An arginine projects from a loop in the middle of the binding site on a DUF433 domain-containing protein from Jiangella, with a histidine-bearing helix and a pair of glutamates nearby. The binder is an antibody Fv.

Target: MCVCHPWHTEGVNGFDRITIEPGKMGGQPCIRGHRLTVEHLLRLIGAGWSLEQVQEEFPFIEAADLQQAIAYASFSVREFHLPVKQSA

Starting design: VH: EVKLVESGGGLVKPGGSLKLSCAASGFKVRFYDESWVRQTPEKRLEWVVSIASFGSTFYLDSVKGRFTVSRDNARNILYLQMTSLRSEDTAMYFCARRAPYIGKNPEESDVWGAGTSVTVSS VL: DVLMTQTPLSLPVSLGDQASISCRSSQTLVTYEGDSDLDWFLQKPGQSPKLLIYKASNRFSGVPDRFSGSGSGTDFTLKISRVEAEDLGVYYCFQDKTDPFTFGGGTKLEIK

The two are predicted to dock like this:
Amino acid sequence: MCVCHPWHTEGVNGFDRITIEPGKMGGQPCIRGHRLTVEHLLRLIGAGWSLEQVQEEFPFIEAADLQQAIAYASFSVREFHLPVKQSA
Amino acid sequence: EVKLVESGGGLVKPGGSLKLSCAASGFKVRFYDESWVRQTPEKRLEWVVSIASFGSTFYLDSVKGRFTVSRDNARNILYLQMTSLRSEDTAMYFCARRAPYIGKNPEESDVWGAGTSVTVSS
Amino acid sequence: DVLMTQTPLSLPVSLGDQASISCRSSQTLVTYEGDSDLDWFLQKPGQSPKLLIYKASNRFSGVPDRFSGSGSGTDFTLKISRVEAEDLGVYYCFQDKTDPFTFGGGTKLEIK
């Protein structure tokens, strides 16, 4: 374990590619300390971007980052649910 | 080509309001973080506000509650609504898109407009 | 807020001289992955700022190799090995590690 300044945060509970830092992106979860939030990454994918397209704009992104971002979001869905329109 | 063009600057009295526009081309504003950056007459640069992709906003403390950033995704325009203007808000206002890393087209990773001038004076 | 202190405020030079500009941050700029979120911009008269150096030492696309950045953590230096007329203007250091993003006060590079 590295001895770090309090502002150099560890990964989040079993997600070593997800970081939360005071004073960065309002404390939103980010990818490995970069200024790309988990939300932003997943919304790009949801808008139809391939991993290759994401990597063209964010070259630091690796497949494992996306896998962890998805797993992180899946954990959040287990904890609460947003209202959606019920199918008829 | 990625391009940003600001407009809407002008002369306004203290306490007044002004709305700046930033027309973007060559990319869709909804997918990128954009910012307003201002340069004072003393040549100091201040990062005024960022609007993250999909909507979170981060304001300089001195403008919170007075300035509101927004996007019109259909028209591909970024706005800065300024109210309760003070003489210290006098500056050249730049619109900027700044990628966190150098992408496929490096020249598109750090894009600024030419700026629009705001003067707050009695 | 992270305070960025540049020295000198004005740097008069002759063409062909080496120039050196210093930037100090009030907090460490070292990121989770160990690099430093310190950039250098050049603003020529009548233009918007243009990126020169990112992550302390990486030259941006199209930037001549006479520009070099160094330093880590809180202390950073921009060097120009042989100043040319096109290099004249105001240089700013900048951090985007911690919100709000902040600039140094600027260094004006001008002819003696």
């Amino acid at each position: 374990m590295c001895v770090c300044h309090p502002w150099h945060t560890e990964g989040v509970n079993g997600f070593d590619r997800i970081t939360i830092e005071p004073g960065k992106m309002g404390g939103q979860p980010c990818i490995r300390g970069h200024r790309l939030t988990v939300e932003h990454l997943l919304r790009l994918i949801g808008a139809g971007w391939s991993l290759e397209q994401v990597q063209e704009e964010f070259p630091f992104i690796e497949a494992a980052d996306l896998q962890q971002a998805i797993a992180y979001a899946s954990f959040s869905v287990r904890e609460f649910h947003l209202p959606v329109k019920q199918s008829a | 080509e990625v391009k940003l063009v600001e407009s809407g600057g002008g002369l306004v009295k203290p306490g007044g309001s002004l709305k700046l526009s930033c027309a973007a081309s060559g990319f869709k504003v909804r997918f990128y973080d954009e910012s307003w950056v201002r340069q004072t007459p003393e040549k100091r640069l201040e990062w005024v506000v960022s609007i993250a992709s999909f909507g979170s906003t981060f304001y300089l403390d001195s403008v919170k509650g007075r300035f509101t950033v927004s996007r019109d995704n259909a028209r591909n325009i970024l706005y800065l609504q300024m109210t309760s203007l003070r003489s210290e808000d006098t500056a050249m206002y730049f619109c900027a898109r700044r990628a966190p890393y150098i992408g496929k087209n490096p020249e598109e990773s750090d894009v600024w407009g030419a700026g629009t001038s705001v003067t707050v004076s009695s | 807020d992270v305070l960025m202190t540049q020295t000198p405020l004005s740097l008069p030079v002759s063409l062909g001289d080496q120039a050196s500009i210093s930037c100090r941050s009030s907090q460490t700029l070292v990121t989770y992955e160990g690099d430093s979120d310190l950039d250098w911009f050049l603003q020529k008269p009548g233009q918007s700022p243009k990126l020169l150096i990112y992550k302390a030492s990486n030259r941006f696309s199209g930037v001549p190799d006479r520009f070099s950045g160094s330093g880590s953590g809180t202390d950073f230096t921009l060097k120009i090995s042989r100043v040319e007329a096109e290099d004249l203007g105001v240089y700013y250091c900048f951090q985007d590690k911690t919100d709000p993003f902040t600039f140094g006060g600027g260094t004006k590079l001008e002819i003696k």

Structures and outcomes here are computed rather than measured, each mutation's effect being inferred from a modelled interface. Numbering is sequential along each chain. Binder residues are marked HC (heavy chain) or LC (light chain), and unmarked residues are the target's. Each design is made from, and compared with, the best so far, called the template.

The first design combines HC D33G, HC F54I and LC E33D. HC D33 grazes M25, R35 and H40, HC F54 rests against H40 and R43, and LC E33 forms a salt bridge with R32. The binder bearing these mutations is predicted to underperform the template by far. No reliable pose emerges, and the blame cannot be divided.

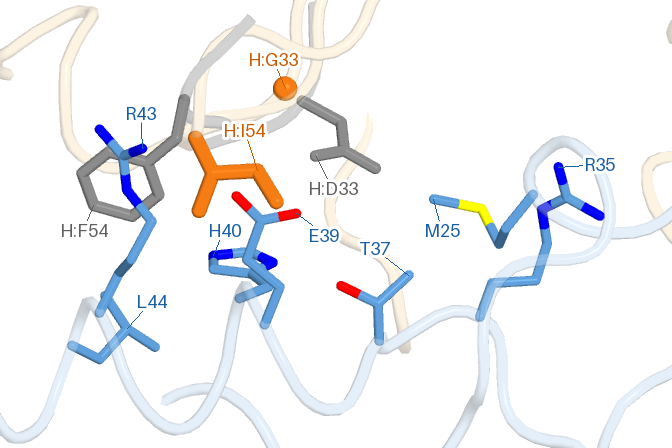
HC F54I and HC D33G near R35, H40 and R43, with old side chains gray, new ones orange and target residues blue. Each close-up shows one of several predicted models, with close polar atoms joined by dashes; the text goes by what most predictions agree on, which may be fewer bonds.

Next come HC Y101F, HC I102Y and LC F101Y. In CDR-H3, HC Y101 lies against H34, P59 and F60 while HC I102 brushes P59; LC F101 leans on R35. After these mutations, predicted affinity is lower. HC F101 loses H34, HC Y102 finds no steady partner and LC Y101 stays on R35. The thinner CDR-H3 contact may be responsible, but no mutation is isolated.

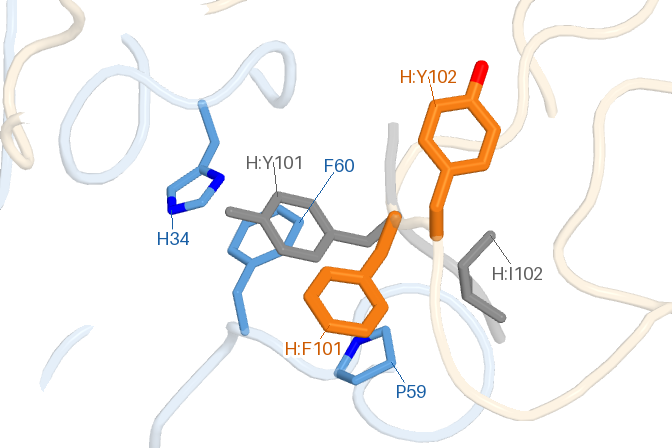
HC Y101F and HC I102Y with H34, P59 and F60.

LC T28N changes a CDR-L1 residue with no lasting target contact. It makes predicted binding no different. The asparagine also goes unpartnered, suggesting that this position lies outside the working interface.

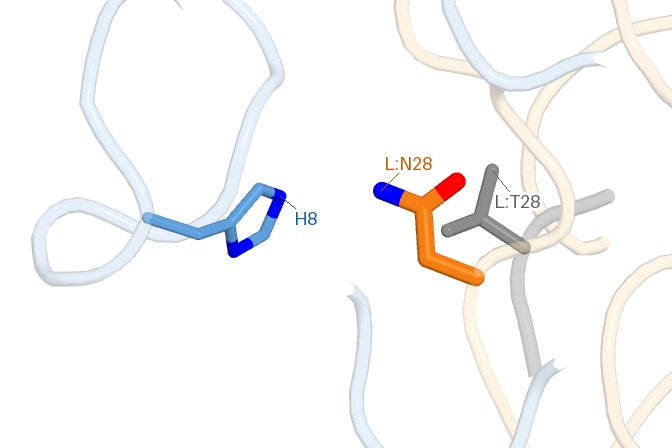
LC T28N with H8.

HC F58Y adds a hydroxyl to a CDR-H2 ring that covers M25 and G26. Against the target, this variant is predicted to perform on par with the template. Tyrosine keeps both contacts and hydrogen-bonds to Q28 and the M25 backbone, perhaps merely replacing bonds to water.

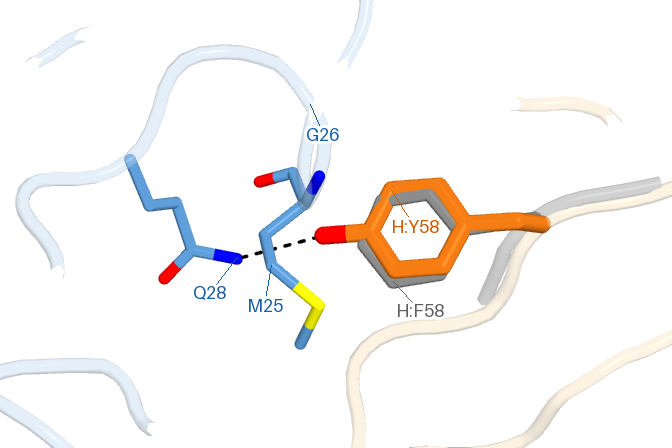
HC F58Y with M25, G26 and Q28.

HC F58W enlarges that same ring over M25 and G26. Should it be made, recognition is expected to continue unaltered. Tryptophan touches only M25, so any of the three aromatics seems able to cover this methionine adequately.

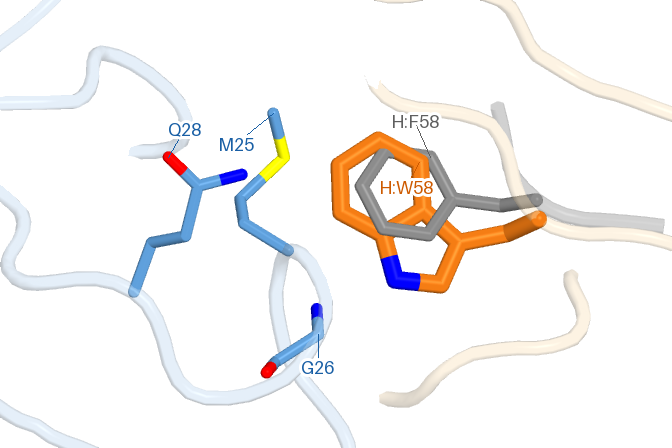
HC F58W with M25, G26 and Q28.

HC F54R puts a positive charge in place of the CDR-H2 ring beside helix residues H40 and R43. With it in place, modelled binding is much weaker than for the template. The complex has no dependable pose, and repulsion from R43 is a plausible cause.

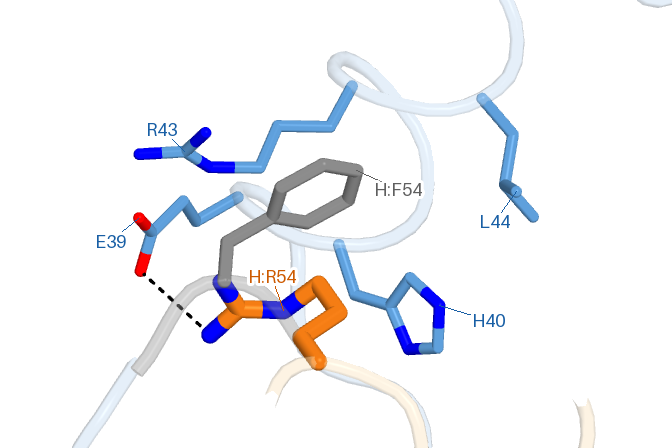
HC F54R with E39, H40 and R43.

Another design joins HC S53W, HC F54V and LC F101S. HC S53 hydrogen-bonds to H40, HC F54 meets H40 and R43, and LC F101 lies along R35. The binder bearing all three falls far below the template in prediction. HC W53 keeps the hydrogen bond and spreads onto R43 and L44, but HC V54 retains only H40 and LC S101 scarcely reaches R35. Losing two rings may outweigh gaining one, or tryptophan may crowd the helix.

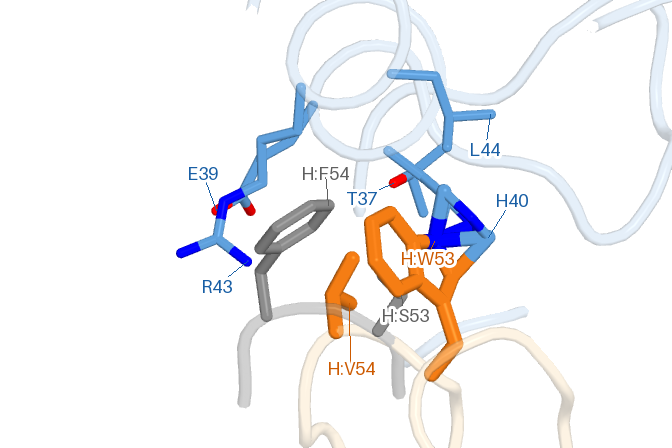
HC F54V and HC S53W with H40, R43 and L44.

HC F54E swaps the ring against H40 and R43 for an acid. After this mutation, predicted affinity is higher, and the design becomes the template. Glutamate hydrogen-bonds to Q28 and T37 and lies against T37, E39 and R43. These polar partners, and the opposite charge of R43, apparently outweigh the like charge of E39.

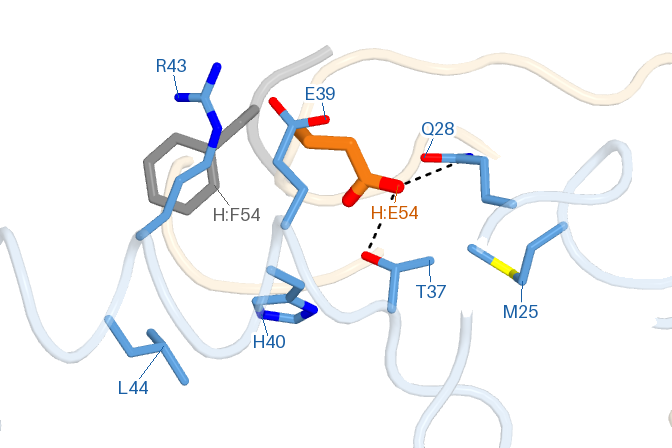
HC F54E with Q28, T37, E39 and R43.

HC R30A, HC Y32F and HC Y101F follow together. HC R30 skims A47, HC Y32 touches E57, and HC Y101 sits on P59 and F60. The trio makes predicted binding stronger and is carried forward. HC A30 has no steady contact, HC F32 adds target F58, HC F101 adds H34, and HC R97 gains a salt bridge to E57. Rings without hydroxyls may suit this largely nonpolar patch, but credit is shared, and HC Y101F also appeared in an earlier design predicted to be weaker.

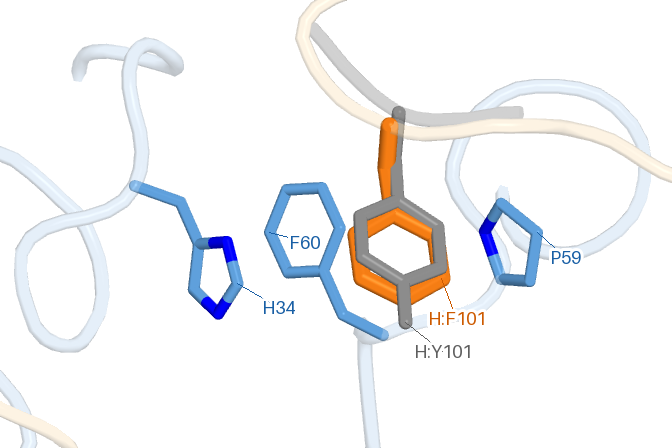
HC Y101F with H34, P59 and F60.

LC K97Y alters a CDR-L3 residue whose backbone hydrogen-bonds to R35. Against the target, the variant is expected to perform on par with the template. Tyrosine settles on K24, LC positions 96 and 97 lose their backbone bonds to R35, and LC T98 gains one to G23. The exchanges seem to cancel.

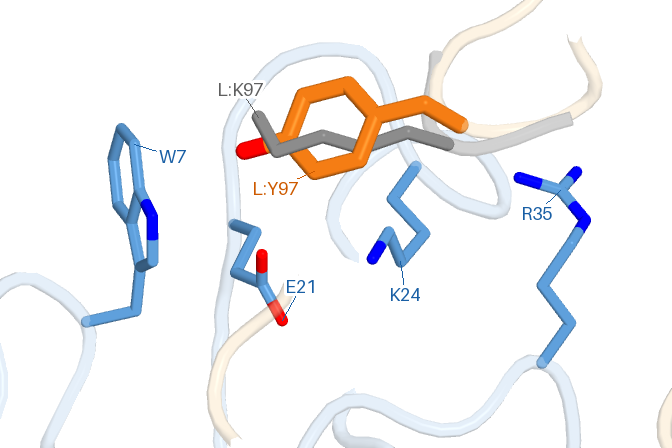
LC K97Y with K24 and R35.

HC E54D shortens the acid that bonds to Q28 and T37 and touches E39 and R43. Should it be made, recognition is predicted to deteriorate. Aspartate loses those contacts yet stays close to the charge of E39, and HC S56 loses its bond to Q28. Charge alone seems insufficient without glutamate's reach.

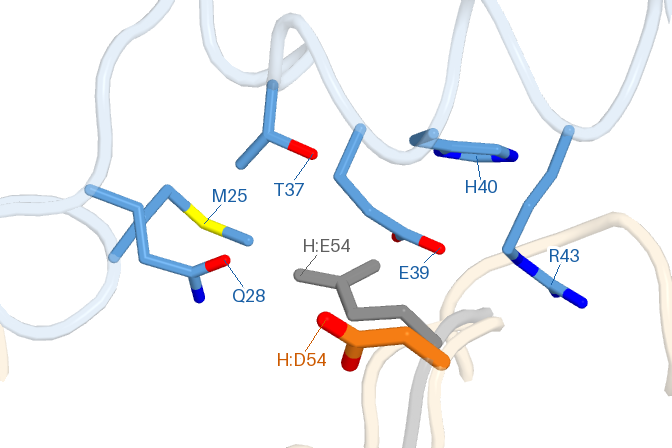
HC E54D with Q28, T37, E39 and R43.

HC V29Y enlarges a CDR-H1 residue that has no steady hold on the target. With it in place, predicted binding is stronger than for the template, which this design replaces. Tyrosine lies across E56 and E57, and the backbones of HC A30 and HC F31 now hydrogen-bond to E57. HC F31 trades its bond to H40 for packing there, and HC F32 leaves E57. The ring probably helps both directly and by reseating the loop.

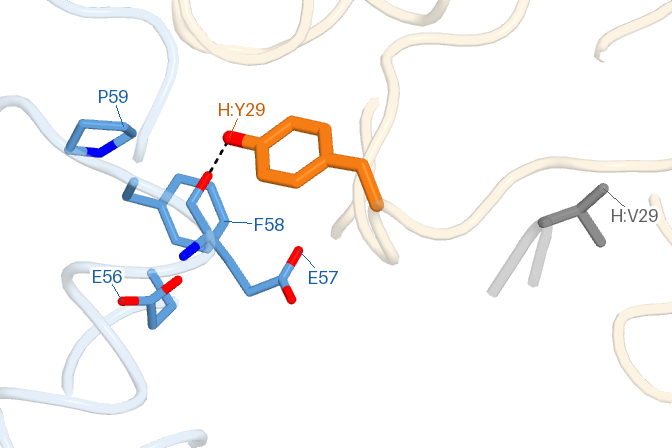
HC V29Y with E56 and E57, the old binder laid onto the new pose.

HC Y29L, HC F31L and HC F58Y are then combined. HC Y29 covers E56 and E57, HC F31 nestles among H40, L44, W49, E57 and target F58, and HC F58 touches M25. The binder bearing them is predicted to underperform the template by a wide margin. HC L29 loses contact, HC L31 keeps only W49, and the backbone bonds to E57 vanish. HC Y58 adds a bond to Q28. Since HC F58Y was neutral alone, the two leucines are the likelier cause.

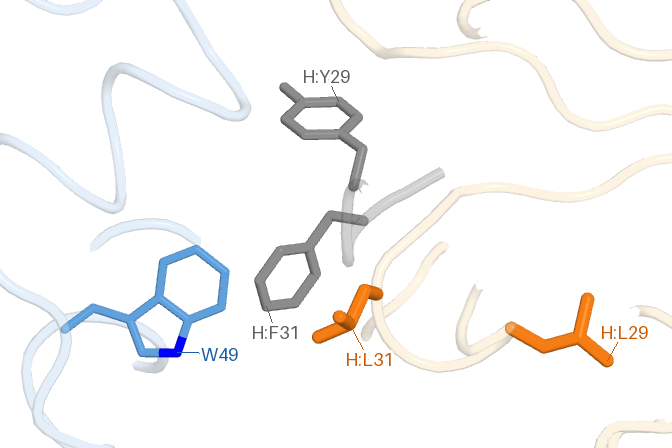
HC F31L and HC Y29L with W49, the old binder laid onto the new pose.

HC S50N, HC S56A and LC D99N change three polar residues. HC S50 lightly touches R35 and HC S56 bonds to Q28, while LC D99 forms a salt bridge with R35 and bonds to the G23 and M25 backbones. After these mutations, predicted affinity is far lower. No trustworthy pose remains. Removing the charge facing R35 is a reasonable suspect, though it is not tested alone.

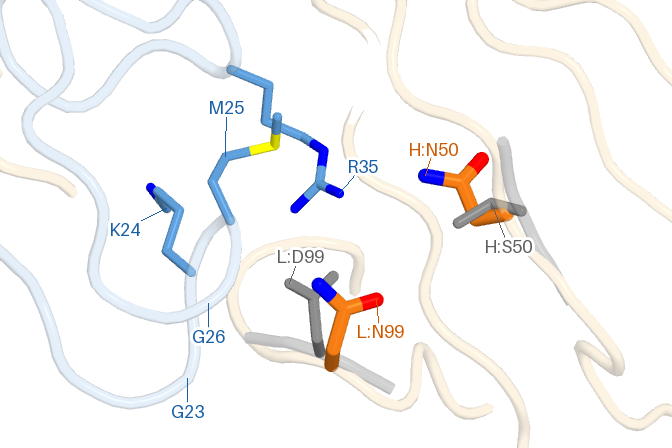
LC D99N and HC S50N with G23, M25 and R35, the variant laid onto the earlier design's pose.

LC Y32S removes a CDR-L1 ring that contacts E10, G11, T19 and R32 and bonds to the D16 backbone. It makes modelled binding much weaker. Serine manages only a bond to the R32 backbone, and a new salt bridge from LC K97 to E21 does not compensate. Serine is presumably too small to span these loops.

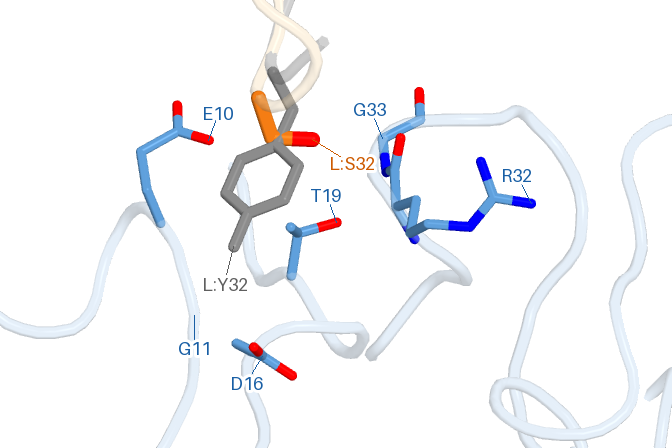
LC Y32S with E10, G11, D16, T19 and R32.

HC K104E reverses a CDR-H3 charge that pairs with E56; the lysine also bonds to the E56 backbone and touches P59. Against the target, the variant is predicted to perform on par with the template. Glutamate keeps only P59, while HC E54 picks up a bond to Q28. The salt bridge apparently contributes little, perhaps because water competes for it.

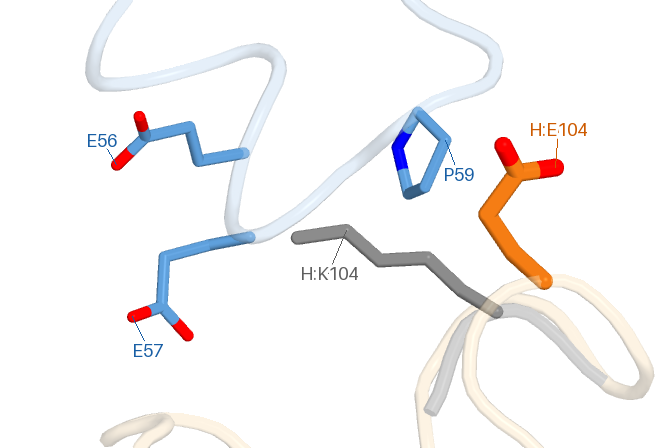
HC K104E with E56, E57 and P59.

The best design overall carries HC V29Y, HC R30A, HC Y32F, HC F54E and HC Y101F. It is predicted to bind far better than the starting design, with a confidently modelled interface.

Final design: VH: EVKLVESGGGLVKPGGSLKLSCAASGFKYAFFDESWVRQTPEKRLEWVVSIASEGSTFYLDSVKGRFTVSRDNARNILYLQMTSLRSEDTAMYFCARRAPFIGKNPEESDVWGAGTSVTVSS VL: DVLMTQTPLSLPVSLGDQASISCRSSQTLVTYEGDSDLDWFLQKPGQSPKLLIYKASNRFSGVPDRFSGSGSGTDFTLKISRVEAEDLGVYYCFQDKTDPFTFGGGTKLEIK

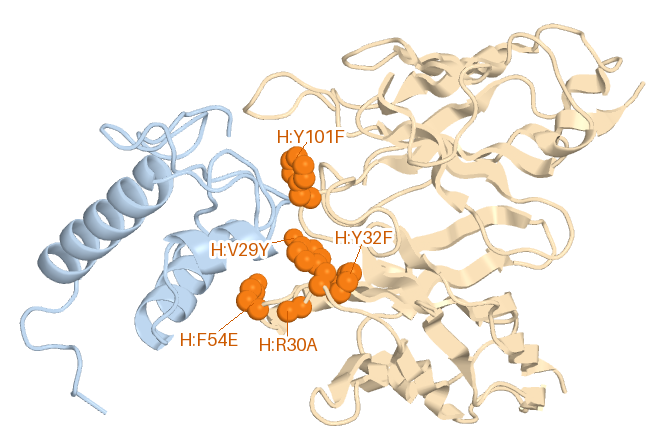
The final complex, with the target pale blue, the binder pale orange and side chains that differ from the start as orange spheres.

The predictions favor aromatic cover at several sites: tyrosine at LC 32 across E10, G11, T19 and R32, and tyrosine at HC 29 over E56 and E57. Grouped mutations also point, less firmly, to phenylalanine at HC 31 among H40, L44 and W49, a ring at LC 101 on R35, and acids at HC 33 and LC 99 paired with that arginine. HC 101 supplies a ring to P59 and F60.

At HC 54 they favor glutamate over phenylalanine, aspartate and especially arginine, although its contacts shift to M25, H40 and R43 in the final model. HC 58 accepts all three aromatics tried, and LC 28, LC 97 and HC 104 each tolerate the substitution tested. The changes to avoid are shrinking the rings at LC 32 and in CDR-H1, placing a positive charge at HC 54 and, probably, stripping the acids away from R35.